Student: The target is a DUF4440 domain-containing protein from Streptomyces.

Target sequence: MPETPDTPDAPFLPGVPGRSPAVEAAIESELRLLDPEVRSSPEAFGTFLHPEFTEFGASGARWDRESIVKVLTARPDPGGRATTTSGMRGVQLAEDVVHLTFDTDTNGRLVHRSSLWRRTPEGWLLWFHQGTPFTPEPAPGD

Starting minibinder sequence: QFKGKLSDYQFMFYYDALMKALNAAADEGLSIRAAARRIDMDYDFLRRLLRQPDPNFREVRRRLRQ

Here is the predicted structure of the unmutated complex.
Amino acid sequence: MPETPDTPDAPFLPGVPGRSPAVEAAIESELRLLDPEVRSSPEAFGTFLHPEFTEFGASGARWDRESIVKVLTARPDPGGRATTTSGMRGVQLAEDVVHLTFDTDTNGRLVHRSSLWRRTPEGWLLWFHQGTPFTPEPAPGD
Amino acid sequence: QFKGKLSDYQFMFYYDALMKALNAAADEGLSIRAAARRIDMDYDFLRRLLRQPDPNFREVRRRLRQ
Repeated sequence: MPETPDTPDAPFLPGVPGRSPAVEAAIESELRLLDPEVRSSPEAFGTFLHPEFTEFGASGARWDRESIVKVLTARPDPGGRATTTSGMRGVQLAEDVVHLTFDTDTNGRLVHRSSLWRRTPEGWLLWFHQGTPFTPEPAPGD
Repeated sequence: QFKGKLSDYQFMFYYDALMKALNAAADEGLSIRAAARRIDMDYDFLRRLLRQPDPNFREVRRRLRQ
């Protein structure tokens, strides 16, 4: 397929540094998904998930929308420490697809994360997520 | 109380509670299998979980019995 950079409504092509409106919407949704108020409500959490949502857990287990919402319903969030995010980056891969990468820190557990958000008539919904736990590297330059 | 297995999103939600329970099991000298039974978590899942690159998991795994 020929490379046609000038689609009328897709500002994801190279140019002035910045994020497209789609990338901004996906980032906002990702951060809201991590909000303690949303995390403590399986119903609210579920509204962010695409019907075909899939997650590959760090243990190798596969999860879908039904299974993750079911477990959250059975075990409500105990109100633990908030998760912090850093290094948020987004790329609009297609009119209806945004790829986000970011890191999270939950009381010293560090995870590299990758999320795919898809545009639907109901808005941007999380279509895929995967996290890879990692160990921090010592800081250079002492 | 961690019935079976946890997804990555659940780790963000339950991590502190999980670590508190595992540290208590380690303080009591329990094995990984006994700790899994104590918290109602699948043994194979917990065993693999503790092998992840996570400093708190590494420390508690070192203190738990095989």

Tutor: All structures and binding outcomes here are computed predictions, not measurements.

Student: What happens when the binder takes D8N and P53F together?

Tutor: Predicted binding is far weaker. In the starting binder, D8 in helix 1 hydrogen-bonds to the backbone of target A58 and G131, while loop residue P53 rests against target P133 and F134. The new design has no reliable placement on the target, and the effects of the two substitutions cannot be separated. The start remains the parent sequence.

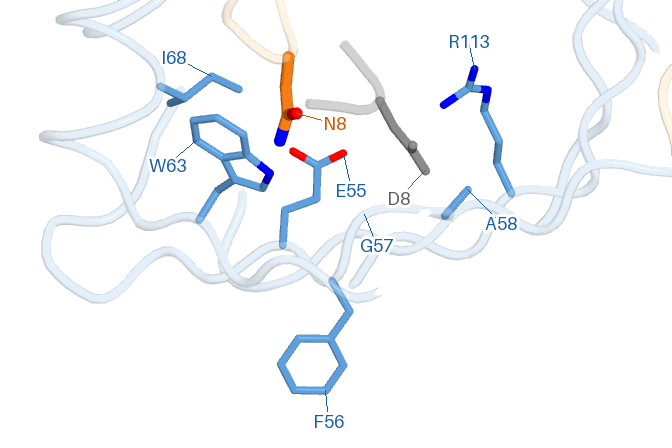
D8N is overlaid on the parent's pose near target E55, G57 and A58, with the old side chain gray, the new one orange and target residues blue. Only one of the repeated predictions is pictured each time, with dashes for its possible hydrogen bonds; the text counts only contacts that most of the models share.

Student: What about F45Y in the binder's helix 3?

Tutor: Predicted affinity is higher. Both rings lie against target S59, and binder D8 gains packing against target E55. Tyrosine's hydroxyl may suit the polar surroundings of a serine, though no new hydrogen bond appears. F45Y joins the parent sequence.

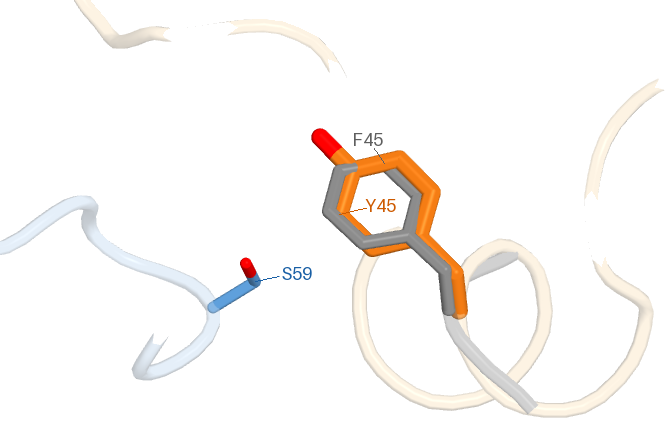
Binder F45Y is shown beside target S59.

Student: How does F11H fare?

Tutor: It comes out far behind in the prediction and is dropped. Binder F11, in helix 1, lies against target R109, whereas the histidine design finds no convincing bound arrangement. A smaller, more polar ring may be a poor partner for the arginine's hydrocarbon stem.

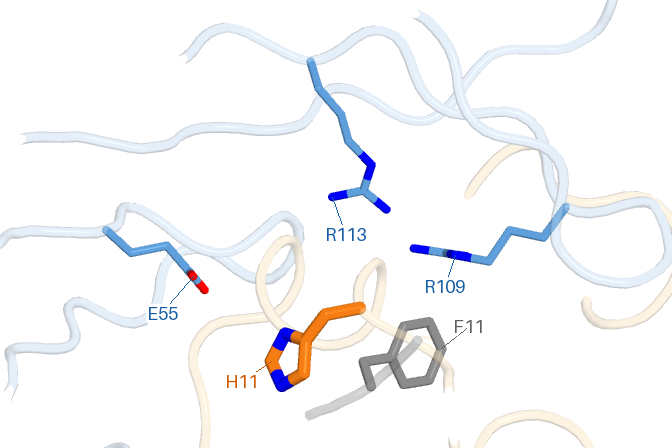
F11H is overlaid on the parent's pose near target E55, R109 and R113.

Student: And F2P, in the binder's opening loop?

Tutor: Predicted binding is about the same. F2 only grazes target R75, while proline settles against target W63. Nearby contacts shift too: binder Q10 gains a hydrogen bond to target R75 as binder K3 and Y14 lose theirs. The gains and losses may cancel, and the parent sequence keeps F2.

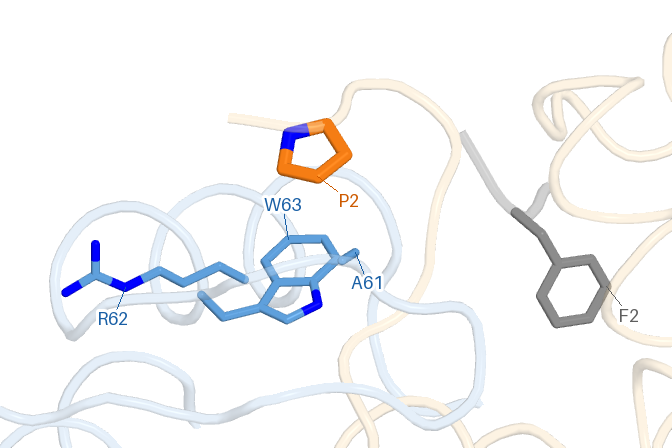
F2P is shown near target A61, R62 and W63, with the old binder overlaid on the new pose.

Student: What do K5E and Q52N do together?

Tutor: Predicted affinity is much lower, so neither is kept. In the parent's loops, K5 leans on target W63 and Q52 hydrogen-bonds to target R109. The new design cannot be placed with confidence. Asparagine may be too short for that bond, or glutamate may suit the tryptophan ring less than lysine does.

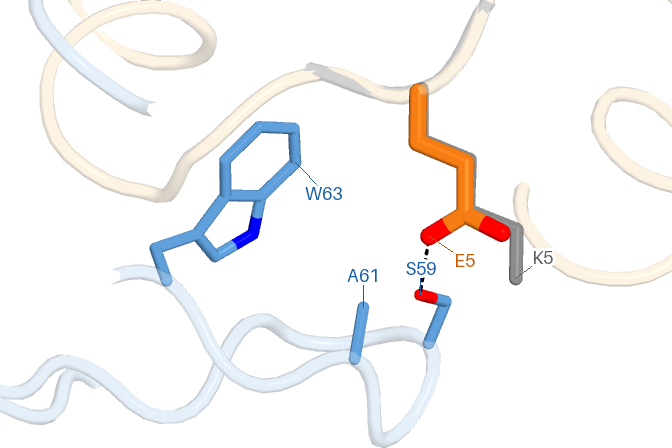
K5E is shown with target S59, A61 and W63.

Student: How about F11V?

Tutor: Predicted binding is far weaker, and F11 stays. The parent's contact between F11 and target R109 gives way to an uncertain complex. Valine is nonpolar, so that property alone seems insufficient. It may lack the reach, and its branching next to the backbone is less favorable in a helix.

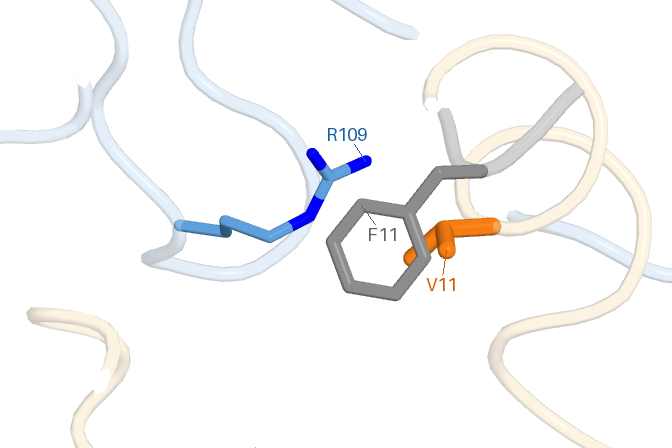
F11V is shown beside target R109.

Student: What does L6E do in the opening loop?

Tutor: This design comes out behind in the prediction. L6 only brushes target W63 and R75, whereas glutamate forms a salt bridge with R75. However, packing is lost between binder K5 and target W63, binder D8 and target E55, and binder Y14 and target D77. The charge pair may not repay those losses, and L6E is set aside.

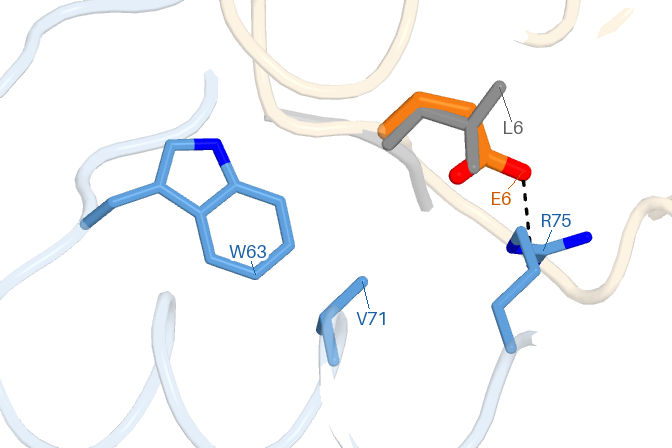
L6E is shown with target W63, V71 and R75.

Student: What about Q1M with F11L?

Tutor: Predicted binding is stronger. At the binder's tip, Q1's backbone hydrogen bond to target R75 gives way to a glancing contact from methionine. L11 keeps the packing against target R109, and binder Q52 gains contact with target P133. Leucine is longer than valine and less polar than histidine, which may explain why it fits, but neither substitution can be credited alone. Both enter the parent sequence.

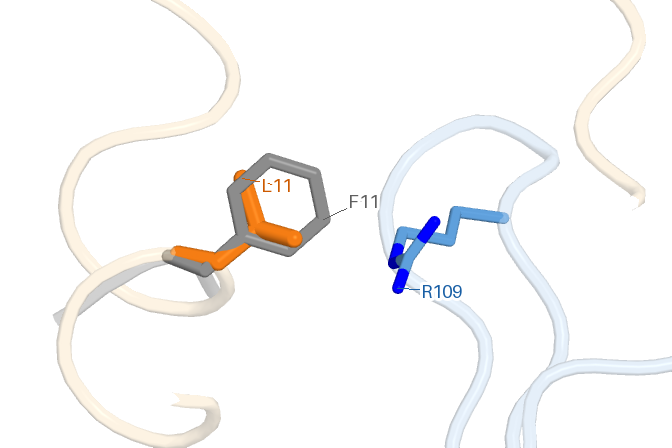
F11L is shown beside target R109.

Student: And S7V, just before helix 1?

Tutor: Predicted affinity is far lower. In this parent, S7 hydrogen-bonds to target E55 and touches target W63 and I68. Valine keeps that packing and adds target V71, but cannot make the bond, and binder Y9 loses contact with target L126. The site seems to prefer a small polar side chain, and S7 is retained.

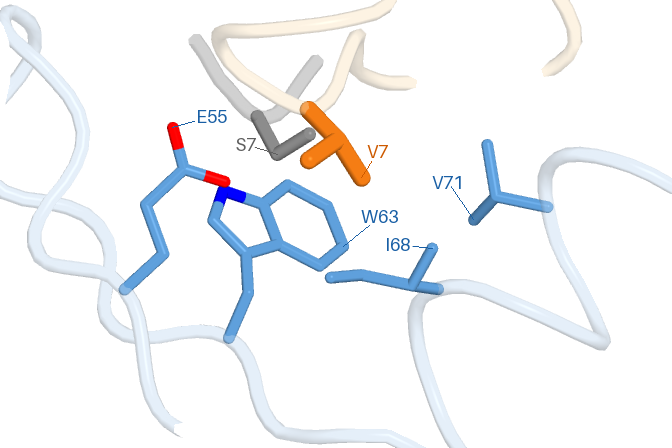
S7V is shown among target E55, W63, I68 and V71.

Student: How does D8N do alongside F13M?

Tutor: The pair falls far behind in the prediction and is discarded. In the parent, D8 bonds to the backbone of target A58 and G131, and F13 in helix 1 presses against target R39 and F45. No dependable complex emerges after the change. Both designs containing D8N fare badly, which casts suspicion on it even though it removes a negative charge near target E55, but neither isolates it.

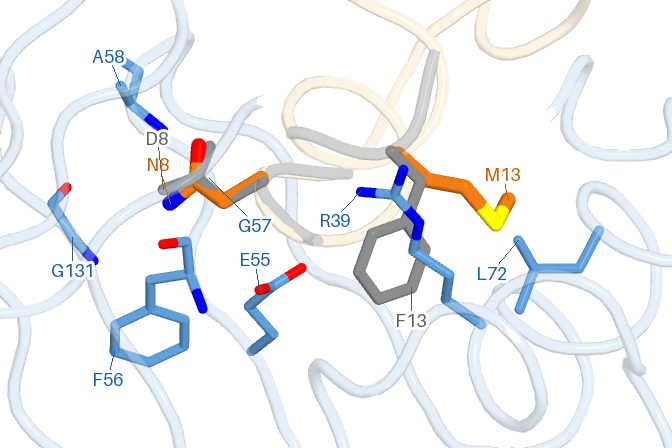
D8N and F13M are overlaid on the parent's pose near target R39, E55, A58, L72 and G131.

Student: What happens with Y9A?

Tutor: Predicted binding is much weaker. From helix 1, Y9 reaches among target L33, F45, I68, L126 and H129 and hydrogen-bonds to target E30. Alanine makes only faint contact with target F45 and E55, probably leaving a largely hydrophobic pocket empty. The parent sequence keeps Y9.

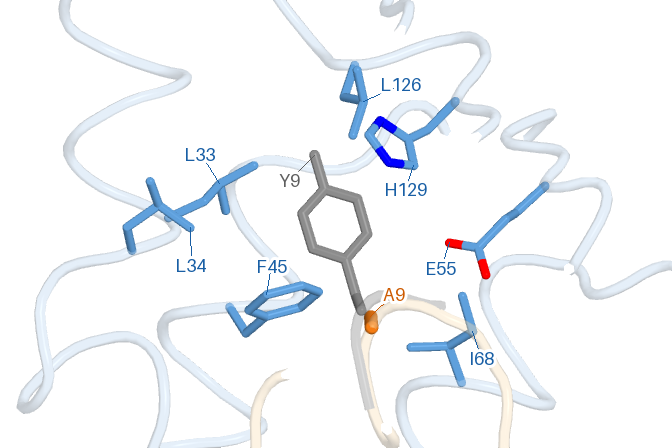
Y9A is shown among target L33, F45, I68, L126 and H129.

Student: What about Y15E with P53D?

Tutor: Predicted affinity is far lower, and neither carries forward. Binder Y15, in helix 1, lies across target T106, N107 and R109, while P53 meets target P133 and F134. With both replaced, the binder's position is uncertain. Carboxylates probably cover these surfaces less well than rings do, though either substitution could dominate.

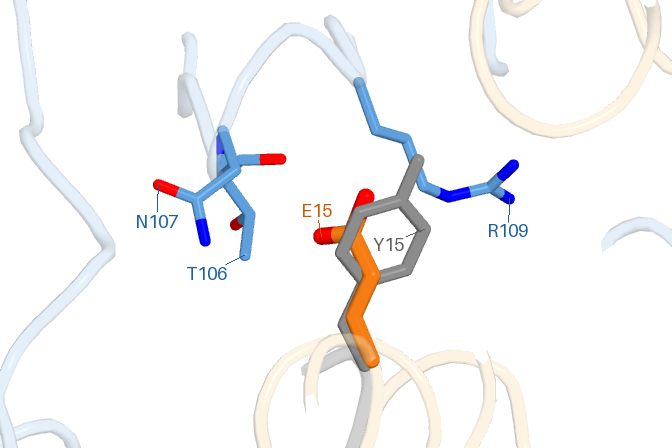
Y15E is overlaid on the parent's pose near target T106, N107 and R109.

Student: How does A17P in helix 1 compare?

Tutor: It comes out about level in the prediction. Alanine scarcely reaches target P78, while proline sits against it. Proline's usual cost to a helix may offset the added contact. A17 stays.

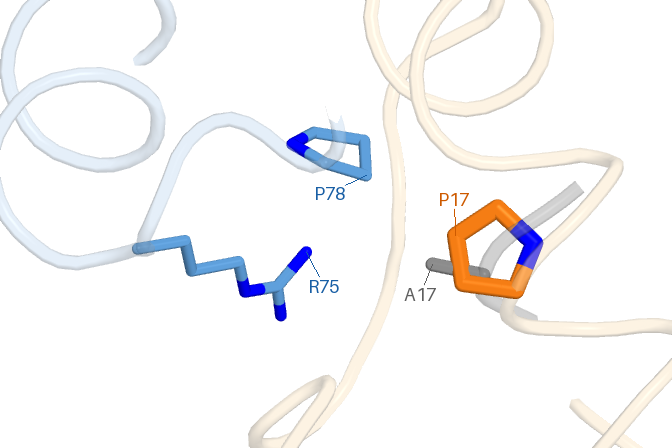
A17P is shown near target R75 and P78.

Student: And Q10E, in the same helix?

Tutor: Predicted affinity is essentially unchanged. Both side chains contact target V71 and L72, but glutamate trades a hydrogen bond to the backbone of target I68 for a salt bridge with target R75. That may be an even exchange, and the parent sequence keeps Q10.

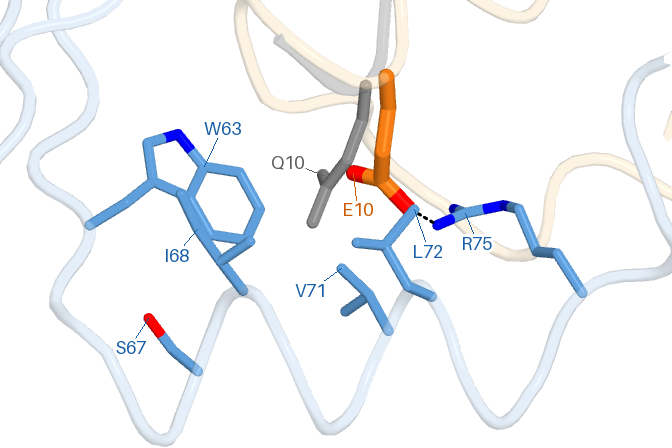
Q10E is shown with target I68, V71, L72 and R75.

Student: What does L6W do?

Tutor: It comes out ahead in the prediction. Where leucine merely skims target W63, tryptophan lies against target R75. Binder F2 replaces K5 against target W63, and binder D8 and Y9 gain packing against target E55, although Y9 loses its bond to target E30. A broad aromatic ring may suit this arginine better than leucine's smaller surface or glutamate's charge. L6W joins the parent sequence.

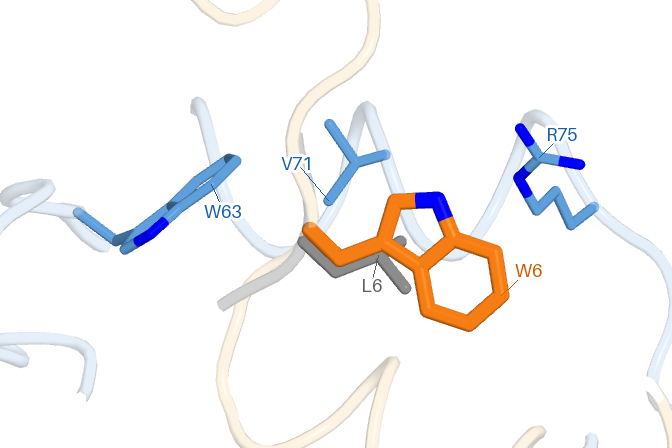
L6W is shown with target W63, V71 and R75.

Student: How about Y15S?

Tutor: Predicted binding is far weaker, so Y15 stays. Tyrosine spans target T106, N107 and R109, while the serine design has no trustworthy bound position. Serine keeps a hydroxyl but lacks the ring, so this lone substitution suggests that the ring's size and reach matter.

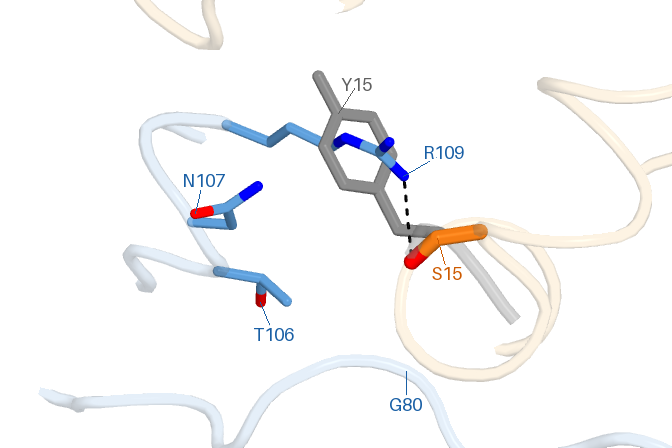
Y15S is shown near target G80, T106, N107 and R109.

Student: Which design is best overall?

Tutor: The one carrying Q1M, L6W, F11L and F45Y. Its predicted binding is far stronger than the start's, and its interface is modelled with confidence.

Its sequence is: MFKGKWSDYQLMFYYDALMKALNAAADEGLSIRAAARRIDMDYDYLRRLLRQPDPNFREVRRRLRQ

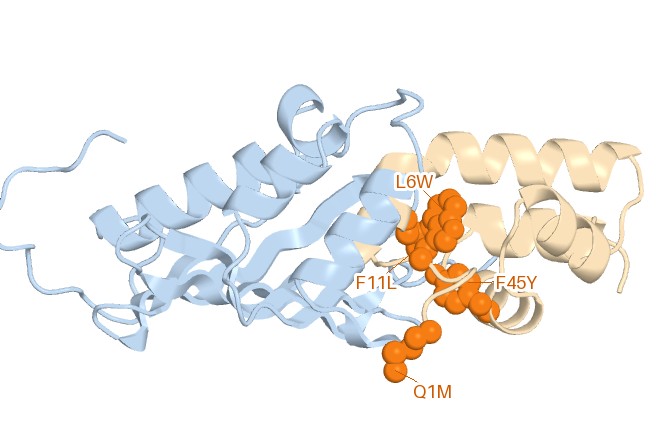
The final complex is shown with the target pale blue, the binder pale orange and the side chains of Q1M, L6W, F11L and F45Y as orange spheres.

Student: So what does this target want from a binder?

Tutor: The predictions favor an interface carried by helix 1, with large side chains at binder positions 9 and 15: Y9 in the pocket around target L33, F45 and I68, and Y15 across target T106, N107 and R109. Position 11 suits a sizeable nonpolar residue, leucine or phenylalanine, against target R109. Binder M12, F13 and Y14 add packing, though none is varied alone. At the helix's start, small polar S7 is favored, and D8 seems worth keeping for its hydrogen bonding to the target's backbone.

Around that core, the predictions favor binder W6 against target R75 and binder Y45 against target S59. The binder's Q52, P53 and D54 loop covers target R109, P133 and F134, although the evidence for Q52 and P53 comes only from paired substitutions, and D54 is never varied.

They disfavor shrinking binder Y9 or Y15, histidine or valine at position 11, valine at 7 and glutamate at 6. Neither design that adds a salt bridge to target R75 raises predicted affinity, so a new contact is best judged together with what it displaces.